Side-chain changes in a nanobody against RsfS

The target was the ribosomal silencing factor RsfS from Fibrobacter.

Target sequence: MTTRNDLPESIQLGASILFELRAQDVQLIDLRGIKDVTDYFLVATCESEAQMQAILNELHKEFKANKVPTLGVEYKEGVRWAVFDAGMDLMVHLFEEEKRAEISLDRLYADGKIEELNEEDFVREATKKSGDDNELV

Starting nanobody, numbered sequentially rather than by an antibody scheme: QVQLQESGGGLVQPGGSLRLSCAASGFTFSDYFMYWVRQAPEKGLEWVSTIFHLTLRTYYKDSVKGRFTVSRDNAKNTLYLQMNSLKPEDAAQYYCATDSGGDTRYDYRGQGTQVTVSS

Here is the predicted structure of the unmutated complex.
Amino acid sequence: MTTRNDLPESIQLGASILFELRAQDVQLIDLRGIKDVTDYFLVATCESEAQMQAILNELHKEFKANKVPTLGVEYKEGVRWAVFDAGMDLMVHLFEEEKRAEISLDRLYADGKIEELNEEDFVREATKKSGDDNELV
Amino acid sequence: QVQLQESGGGLVQPGGSLRLSCAASGFTFSDYFMYWVRQAPEKGLEWVSTIFHLTLRTYYKDSVKGRFTVSRDNAKNTLYLQMNSLKPEDAAQYYCATDSGGDTRYDYRGQGTQVTVSS
């Protein structure tokens, strides 16, 4: 459980995984009431394809363990944009930095509620036993 | 060898329509996100639209949303762009493209097809 218990558990889980695997510039886009296909986007920047793949694998593993249905993963070796599709709950968009700036989902969906997420709000109990919580917030 | 060949460009009046096609070969087309990008004279490449390969979800640059429709037929290895309500600012060389992991973005890309909009 994170300190953002105002958010759905799937969003809390997705954001925690993004931060645990060191994704950068994590945004939440709330699409409820303006889109029929999903309620939320999580959008993040990855520095490498290996990082993208690690995040996608962890999302798949943990969403399956938490019984959150998924429609699929949009990924091919060499991509600069990958998507984890959890249907009506969430889509996680992972970008290489230049591709993120090119596509600019935050501009395309500016009519949604856009929020920059902070890592300290998504620390899970296992992660809280590390030194992170003792140093700064 | 990887080949992408665009067709369907031409001269159209403002408000007119064109349908672009892109024939793909030499790679597993159905495994790739496909993009339409365009280039006006003395400008860089501009992203226009994306279609995913598995869910077929589509995304559009804001200035073309509602006017352009991207689609694909994976059985025919073909990408399409229906362009309606064309404006002079849409005039450009249009390319179908994808990222394959090379140093350059859109490293799989065809020769392009020219769209000209004149009154």
């Amino acid at each position: 459980m994170t300190t953002r218990n105002d958010l759905p558990e799937s969003i809390q889980l997705g954001a925690s995984i993004l931060f645990e695997l060191r994704a950068q510039d994590v945004q939440l886009i709330d699409l409820r009431g303006i889109k029929d296909v999903t309620d939320y986007f999580l959008v993040a920047t990855c520095e490498s394809e290996a990082q993208m793949q690690a995040i996608l694998n962890e999302l798949h593993k943990e969403f399956k363990a938490n019984k959150v249905p998924t429609l699929g993963v949009e990924y091919k070796e060499g991509v600069r944009w990958a998507v984890f599709d959890a249907g009506m709950d969430l889509m996680v968009h992972l970008f290489e930095e230049e591709k993120r700036a090119e596509i600019s989902l935050d501009r395309l969906y500016a009519d949604g509620k856009i929020e920059e997420l902070n890592e300290e709000d998504f620390v899970r109990e296992a992660t809280k036993k590390s030194g992170d919580d003792n140093e700064l917030v | 060898q990887v080949q992408l060949q665009e067709s369907g460009g031409g001269l159209v009046q403002p408000g007119g329509s064109l349908r672009l096609s892109c024939a793909a070969s030499g790679f597993t087309f159905s495994d790739y996100f496909m993009y339409w990008v365009r280039q006006a004279p003395e400008k860089g490449l501009e992203w226009v639209s994306t279609i995913f390969h598995l869910t077929l979800r589509t995304y559009y640059k804001d200035s073309v949303k509602g006017r352009f429709t991207v689609s694909r037929d994976n059985a025919k290895n073909t990408l399409y762009l229906q362009m309606n309500s064309l404006k002079p600012e849409d005039a450009a060389q249009y390319y179908c493209a994808t990222d394959s992991g090379g140093d350059t973005r859109y490293d799989y890309r065809g020769q392009g097809t020219q769209v000209t909009v004149s009154s």

Every structure and every verdict on binding here came from computational prediction, not from measurement.

Binding was first evaluated for F to L at position 52, in the binder's CDR2, which was predicted to help greatly. F52 had rested against the target's E74, W81 and V83, and leucine kept E74 and V83 while giving up W81. The smaller hydrophobic side chain may have fitted more comfortably against these strands. This mutant became the baseline, the design on which the next change was built.

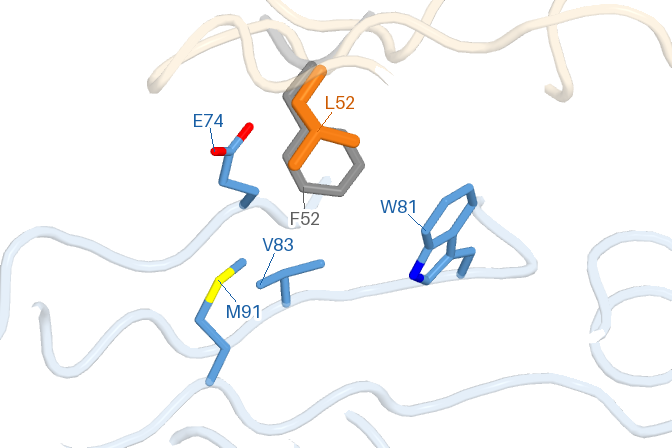
F to L at position 52, with the old side chain gray, the new one orange, and target residues E74, W81, V83 and M91 blue. These views use one predicted model apiece and draw its polar contacts as dashes; the description keeps to bonds found in a majority of the models.

With R to Y at position 57, in CDR2, the binder was expected to bind much less tightly, and the baseline stood. R57 had formed a salt bridge with the target's D85 and touched M91, whereas tyrosine lay against the target's loop residues K35 and V37. Losing the charge pair was a likely cost.

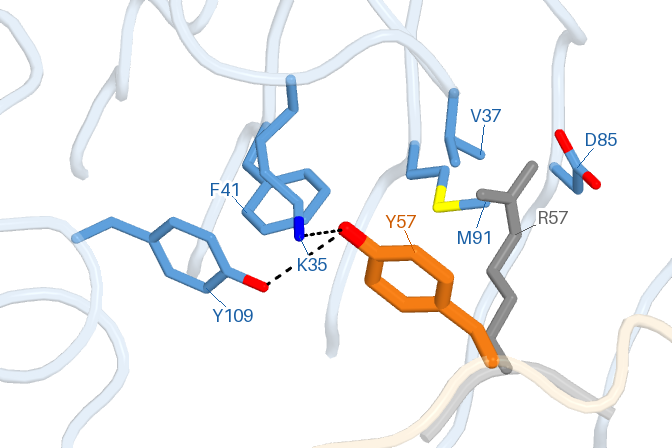
R to Y at position 57, with target residues including K35, V37, D85 and M91.

The prediction for F to L at position 33, in CDR1, was much weaker binding, so F33 stayed. Its ring had lain against the target's E74 and W81. The mutant could not be placed reliably on the target, leaving no new contacts to read, but leucine may have lacked the broad, flat face that suits a neighbouring tryptophan.

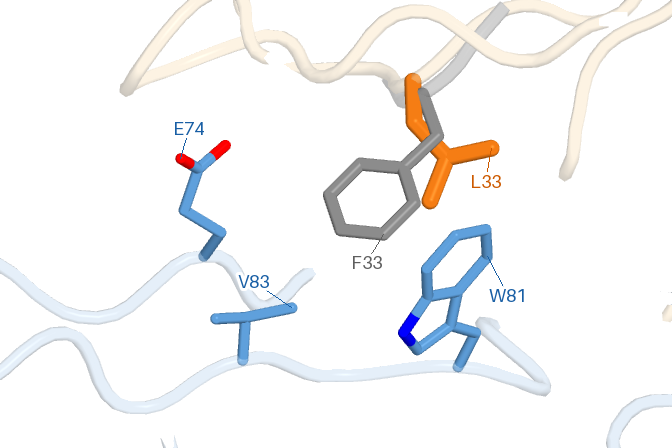
F to L at position 33, laid onto the baseline pose beside target E74, W81 and V83.

Comparing L to Y at position 54, in CDR2, with the baseline gave the baseline a large advantage in predicted binding. L54 had touched the target's G72 and E74, with a hydrogen bond from its backbone to E74. Tyrosine kept that bond and lay along the target's E74, Y75 and K76, but the binder sat in a different pose. Perhaps the ring was too bulky for the earlier arrangement. The change was dropped.

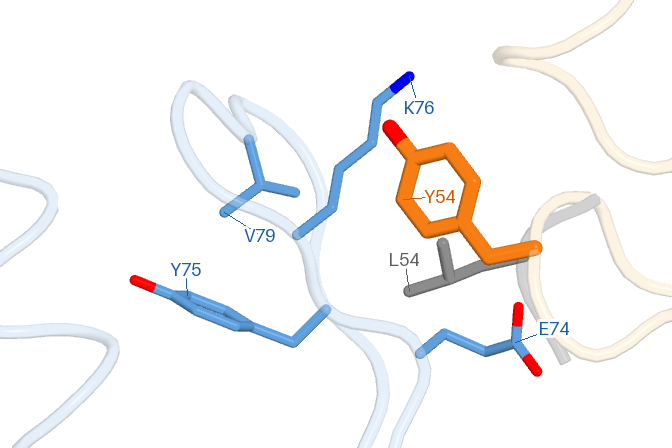
L to Y at position 54, with the old binder laid onto the new pose beside target E74, Y75, K76 and V79.

Binding was evaluated for F to N at position 33, which hurt badly in the model and was not kept. No trustworthy pose emerged to show what replaced the CDR1 ring's contacts with the target's E74 and W81. Both a hydrophobic and a polar substitute had now fared poorly, suggesting that the ring's size and shape mattered.

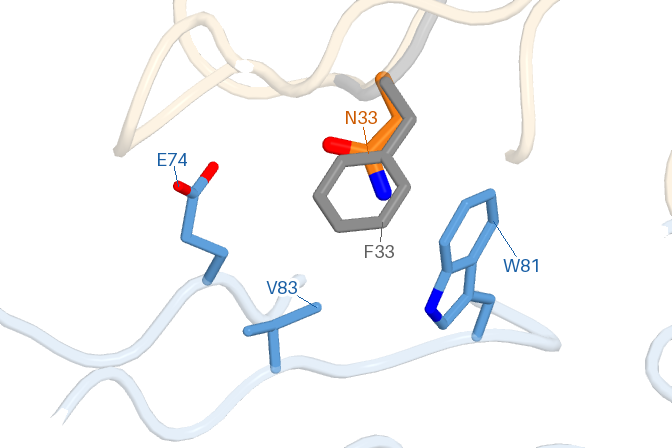
F to N at position 33, overlaid on the baseline pose with target E74, W81 and V83.

With L to D at position 52, binding was expected to be far weaker, and leucine remained. The model found no dependable placement for this mutant. In the old pose, aspartate would have put a negative charge beside the target's acidic E74 and taken hydrophobic cover from V83, both plausible penalties.

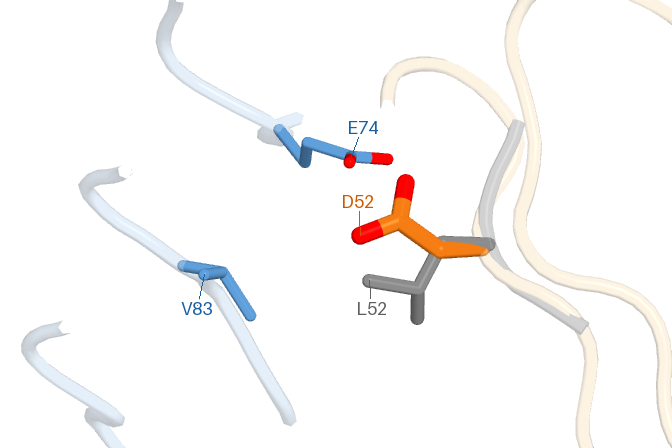
L to D at position 52, laid onto the baseline pose with target E74 and V83.

The model suggested that R to P at position 105, in CDR3, strengthened binding. In the baseline, R105 had made a salt bridge with the target's E98. Proline instead sat against the target's R80, and the binder's H53 gained a hydrogen bond to target E74. Removing a long, positive side chain from the neighbourhood of R80 may have outweighed the lost salt bridge. This mutant became the baseline.

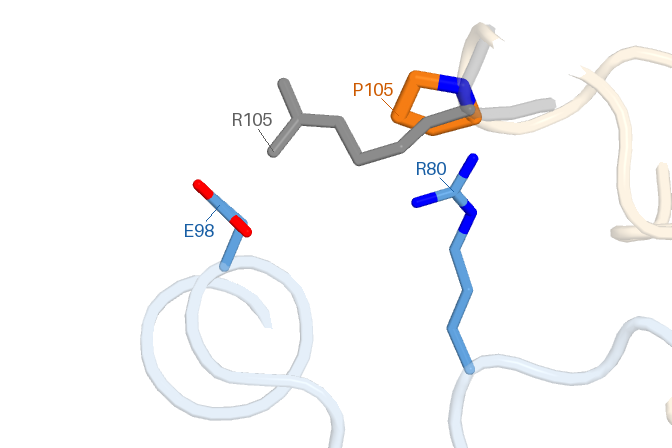
R to P at position 105, with target R80 and E98.

Set against that baseline, Y to F at position 59, in CDR2, had the advantage in computed binding. Both rings touched the target's W81, H93, L105 and Y109. Elsewhere, the binder's R57 gained a hydrogen bond to the backbone of target V37, while its K61 came near the like-charged target R107. Burying a hydroxyl without a partner is costly, so this largely hydrophobic patch may have preferred the bare ring. The change was carried forward.

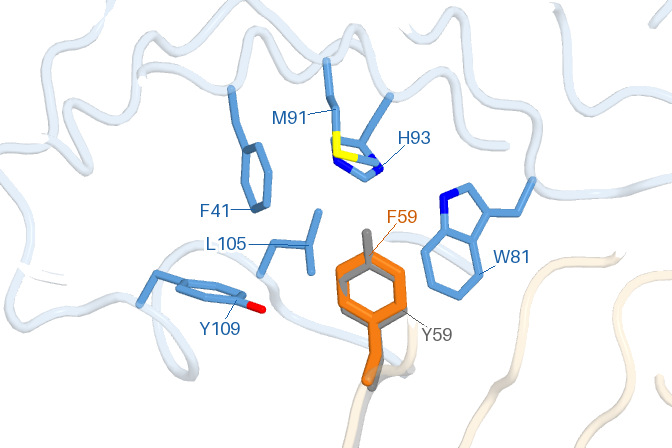
Y to F at position 59, with target residues including W81, H93, L105 and Y109.

Binding was evaluated for L to K at position 54, which was predicted neither to help nor to hurt appreciably. Lysine lost leucine's packing against the target's G72 and E74 but kept the backbone hydrogen bond to E74. That packing therefore seemed dispensable, which pointed to the ring itself as the trouble with tyrosine. The baseline kept L54.

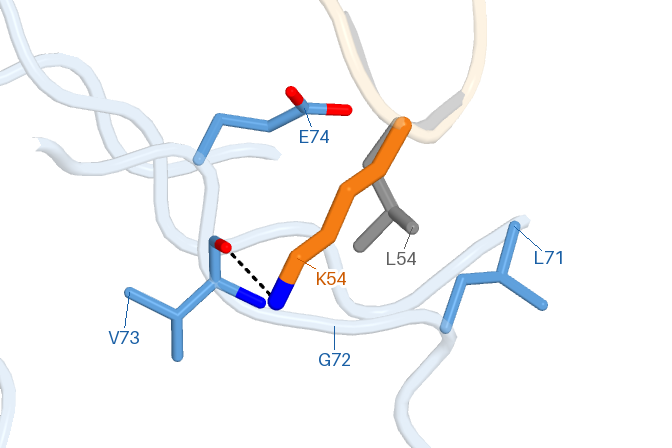
L to K at position 54, with target L71, G72, V73 and E74.

With Y to F at position 106, in CDR3, the binder was expected to hold far less tightly, so tyrosine stayed. Y106 had hydrogen-bonded to the target's helix residues K99 and E102 and leaned on E102. Phenylalanine only grazed K99, and the binder's D99 also lost its packing and salt bridge with target R80. Unlike the hydroxyl at position 59, this one had polar partners, and it apparently steadied neighbouring contacts too.

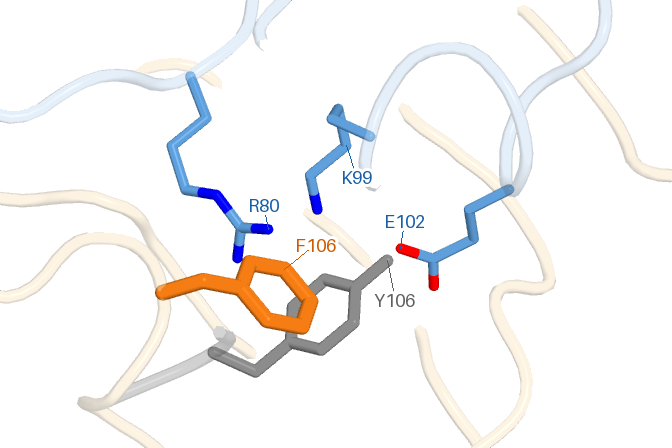
Y to F at position 106, with target R80, K99 and E102.

The prediction was that D to Q at position 99, in CDR3, greatly weakened binding, and the change was discarded. The binder's D99 had formed salt bridges with both R80 and K99 of the target. The mutant's pose was too uncertain to interpret, but a neutral amide cannot replace either charge pair, which probably explained the loss.

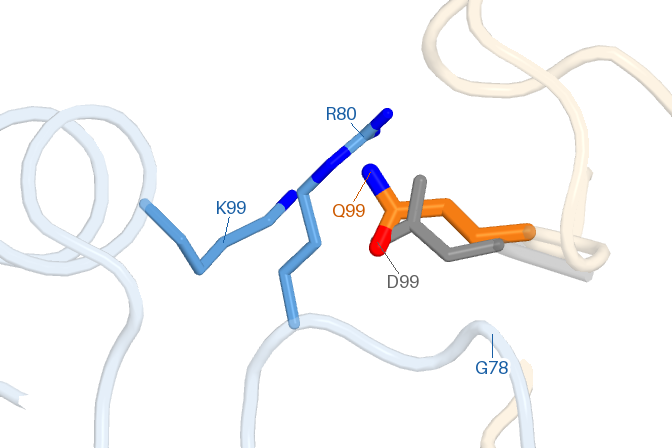
D to Q at position 99, with target G78, R80 and K99.

P to A at position 105 versus the baseline was roughly a tie in predicted binding, and proline was retained. Alanine still touched the target's R80. The hydrogen bond from binder R57 to target V37 disappeared, as did the close approach of binder K61 to target R107. The earlier gain at position 105 thus seemed to owe more to replacing arginine with something small and neutral than to proline's rigidity.

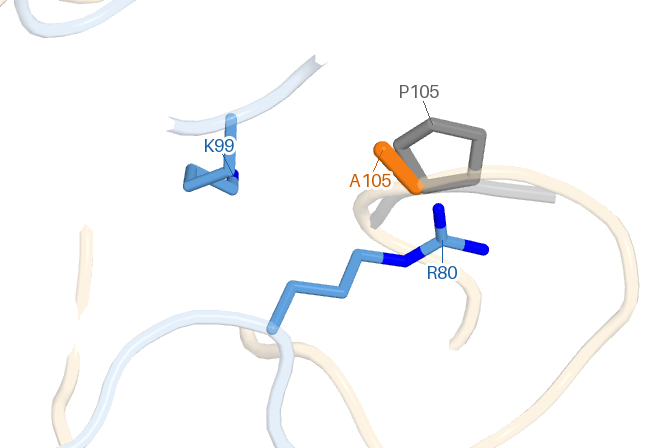
P to A at position 105, with target R80 and K99.

Binding was evaluated for L to H at position 52, which was computed to hurt severely. Leucine had fitted against the target's E74 and V83, whereas the histidine mutant had no reliable pose. A polar ring probably suited this spot poorly. Leucine, the best of the four residues tried there, stayed.

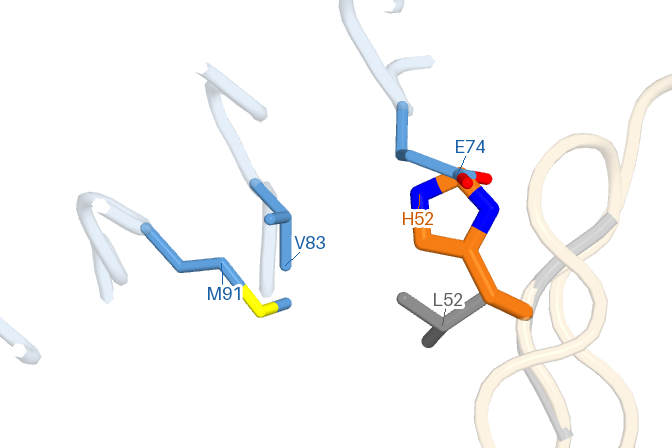
L to H at position 52, overlaid on the baseline pose with target E74, V83 and M91.

With D to Q at position 103, in CDR3, the binder was expected to bind about as tightly as before. D103 had only brushed the target's R80, and Q103 made a backbone hydrogen bond to it without evident benefit. This negative charge seemed to matter little compared with that of the binder's D99. The baseline was unchanged.

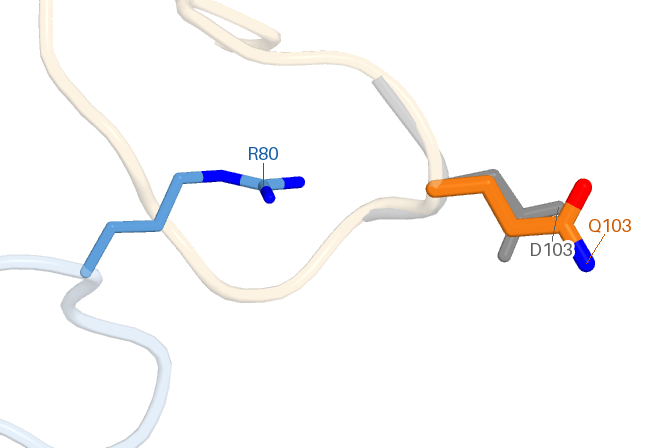
D to Q at position 103, with target R80.

The model indicated that D to E at position 31, in CDR1, left binding essentially unchanged. Glutamate preserved the salt bridge with the target's loop residue K76, though it lost aspartate's packing against that lysine. Either acid appeared to serve, and D31 was kept.

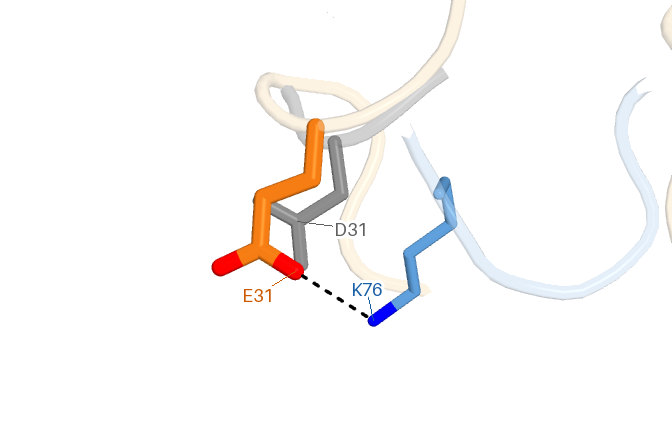
D to E at position 31, with target K76.

Between T to A at position 50, in CDR2, and the baseline, predicted binding favored the baseline. Both residues touched the target's W81, and the only other difference was that binder K61 no longer sat near target R107. These contacts did not explain the loss, although alanine may have filled the space less well. Threonine remained.

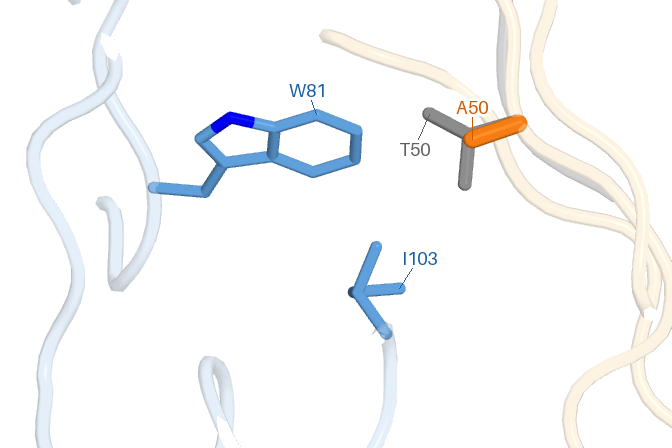
T to A at position 50, with target W81 and I103.

Binding was evaluated for Y to A at position 106, which was predicted to hurt greatly and was not adopted. Alanine made no lasting contact in place of tyrosine's bonds to the target's K99 and E102, and the pose shifted. The binder's Y35 picked up target K99 and I103, and its L45 met target E102. However, its W47 lost E102, and its T55 lost both hydrogen bonds to target E74. Y106 therefore seemed to help position the whole nanobody.

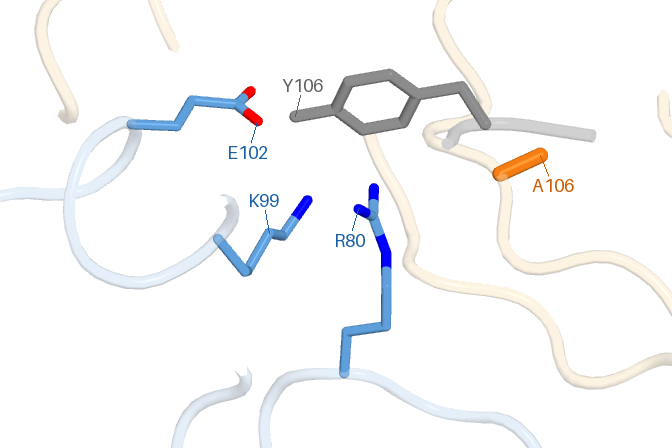
Y to A at position 106, with target R80, K99 and E102.

The best design of the series combined F to L at position 52, R to P at position 105 and Y to F at position 59. It had a confidently modelled interface and ranked far above the start in predicted binding.

Its sequence: QVQLQESGGGLVQPGGSLRLSCAASGFTFSDYFMYWVRQAPEKGLEWVSTILHLTLRTFYKDSVKGRFTVSRDNAKNTLYLQMNSLKPEDAAQYYCATDSGGDTPYDYRGQGTQVTVSS

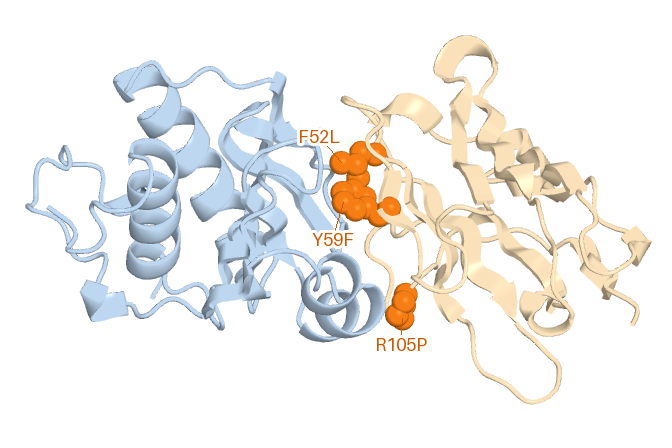
The final complex, with the target pale blue, the binder pale orange and the side chains that differ from the start as orange spheres.

The predictions favored a binder that covered the target's W81 and V83 and their surroundings with well-fitted, mostly hydrophobic side chains: phenylalanine at positions 33 and 59, leucine at 52, and threonine over alanine at 50. Beside this patch, binder residues 53 to 55 held the target's E74 with hydrogen bonds, largely from the backbone. The predictions also favored specific polar partners: binder R57 for target D85, binder D99 for target R80 and K99, and the hydroxyl of binder Y106 for target K99 and E102. A small, neutral residue suited binder position 105, while either acid at 31, lysine at 54 and glutamine at 103 were tolerated.

The changes to avoid, on these predictions, were polar residues or rings at binder position 52, tyrosine at 54, loss of the ring at 33, loss of charge at 57 or 99, and removal of the hydroxyl at 106.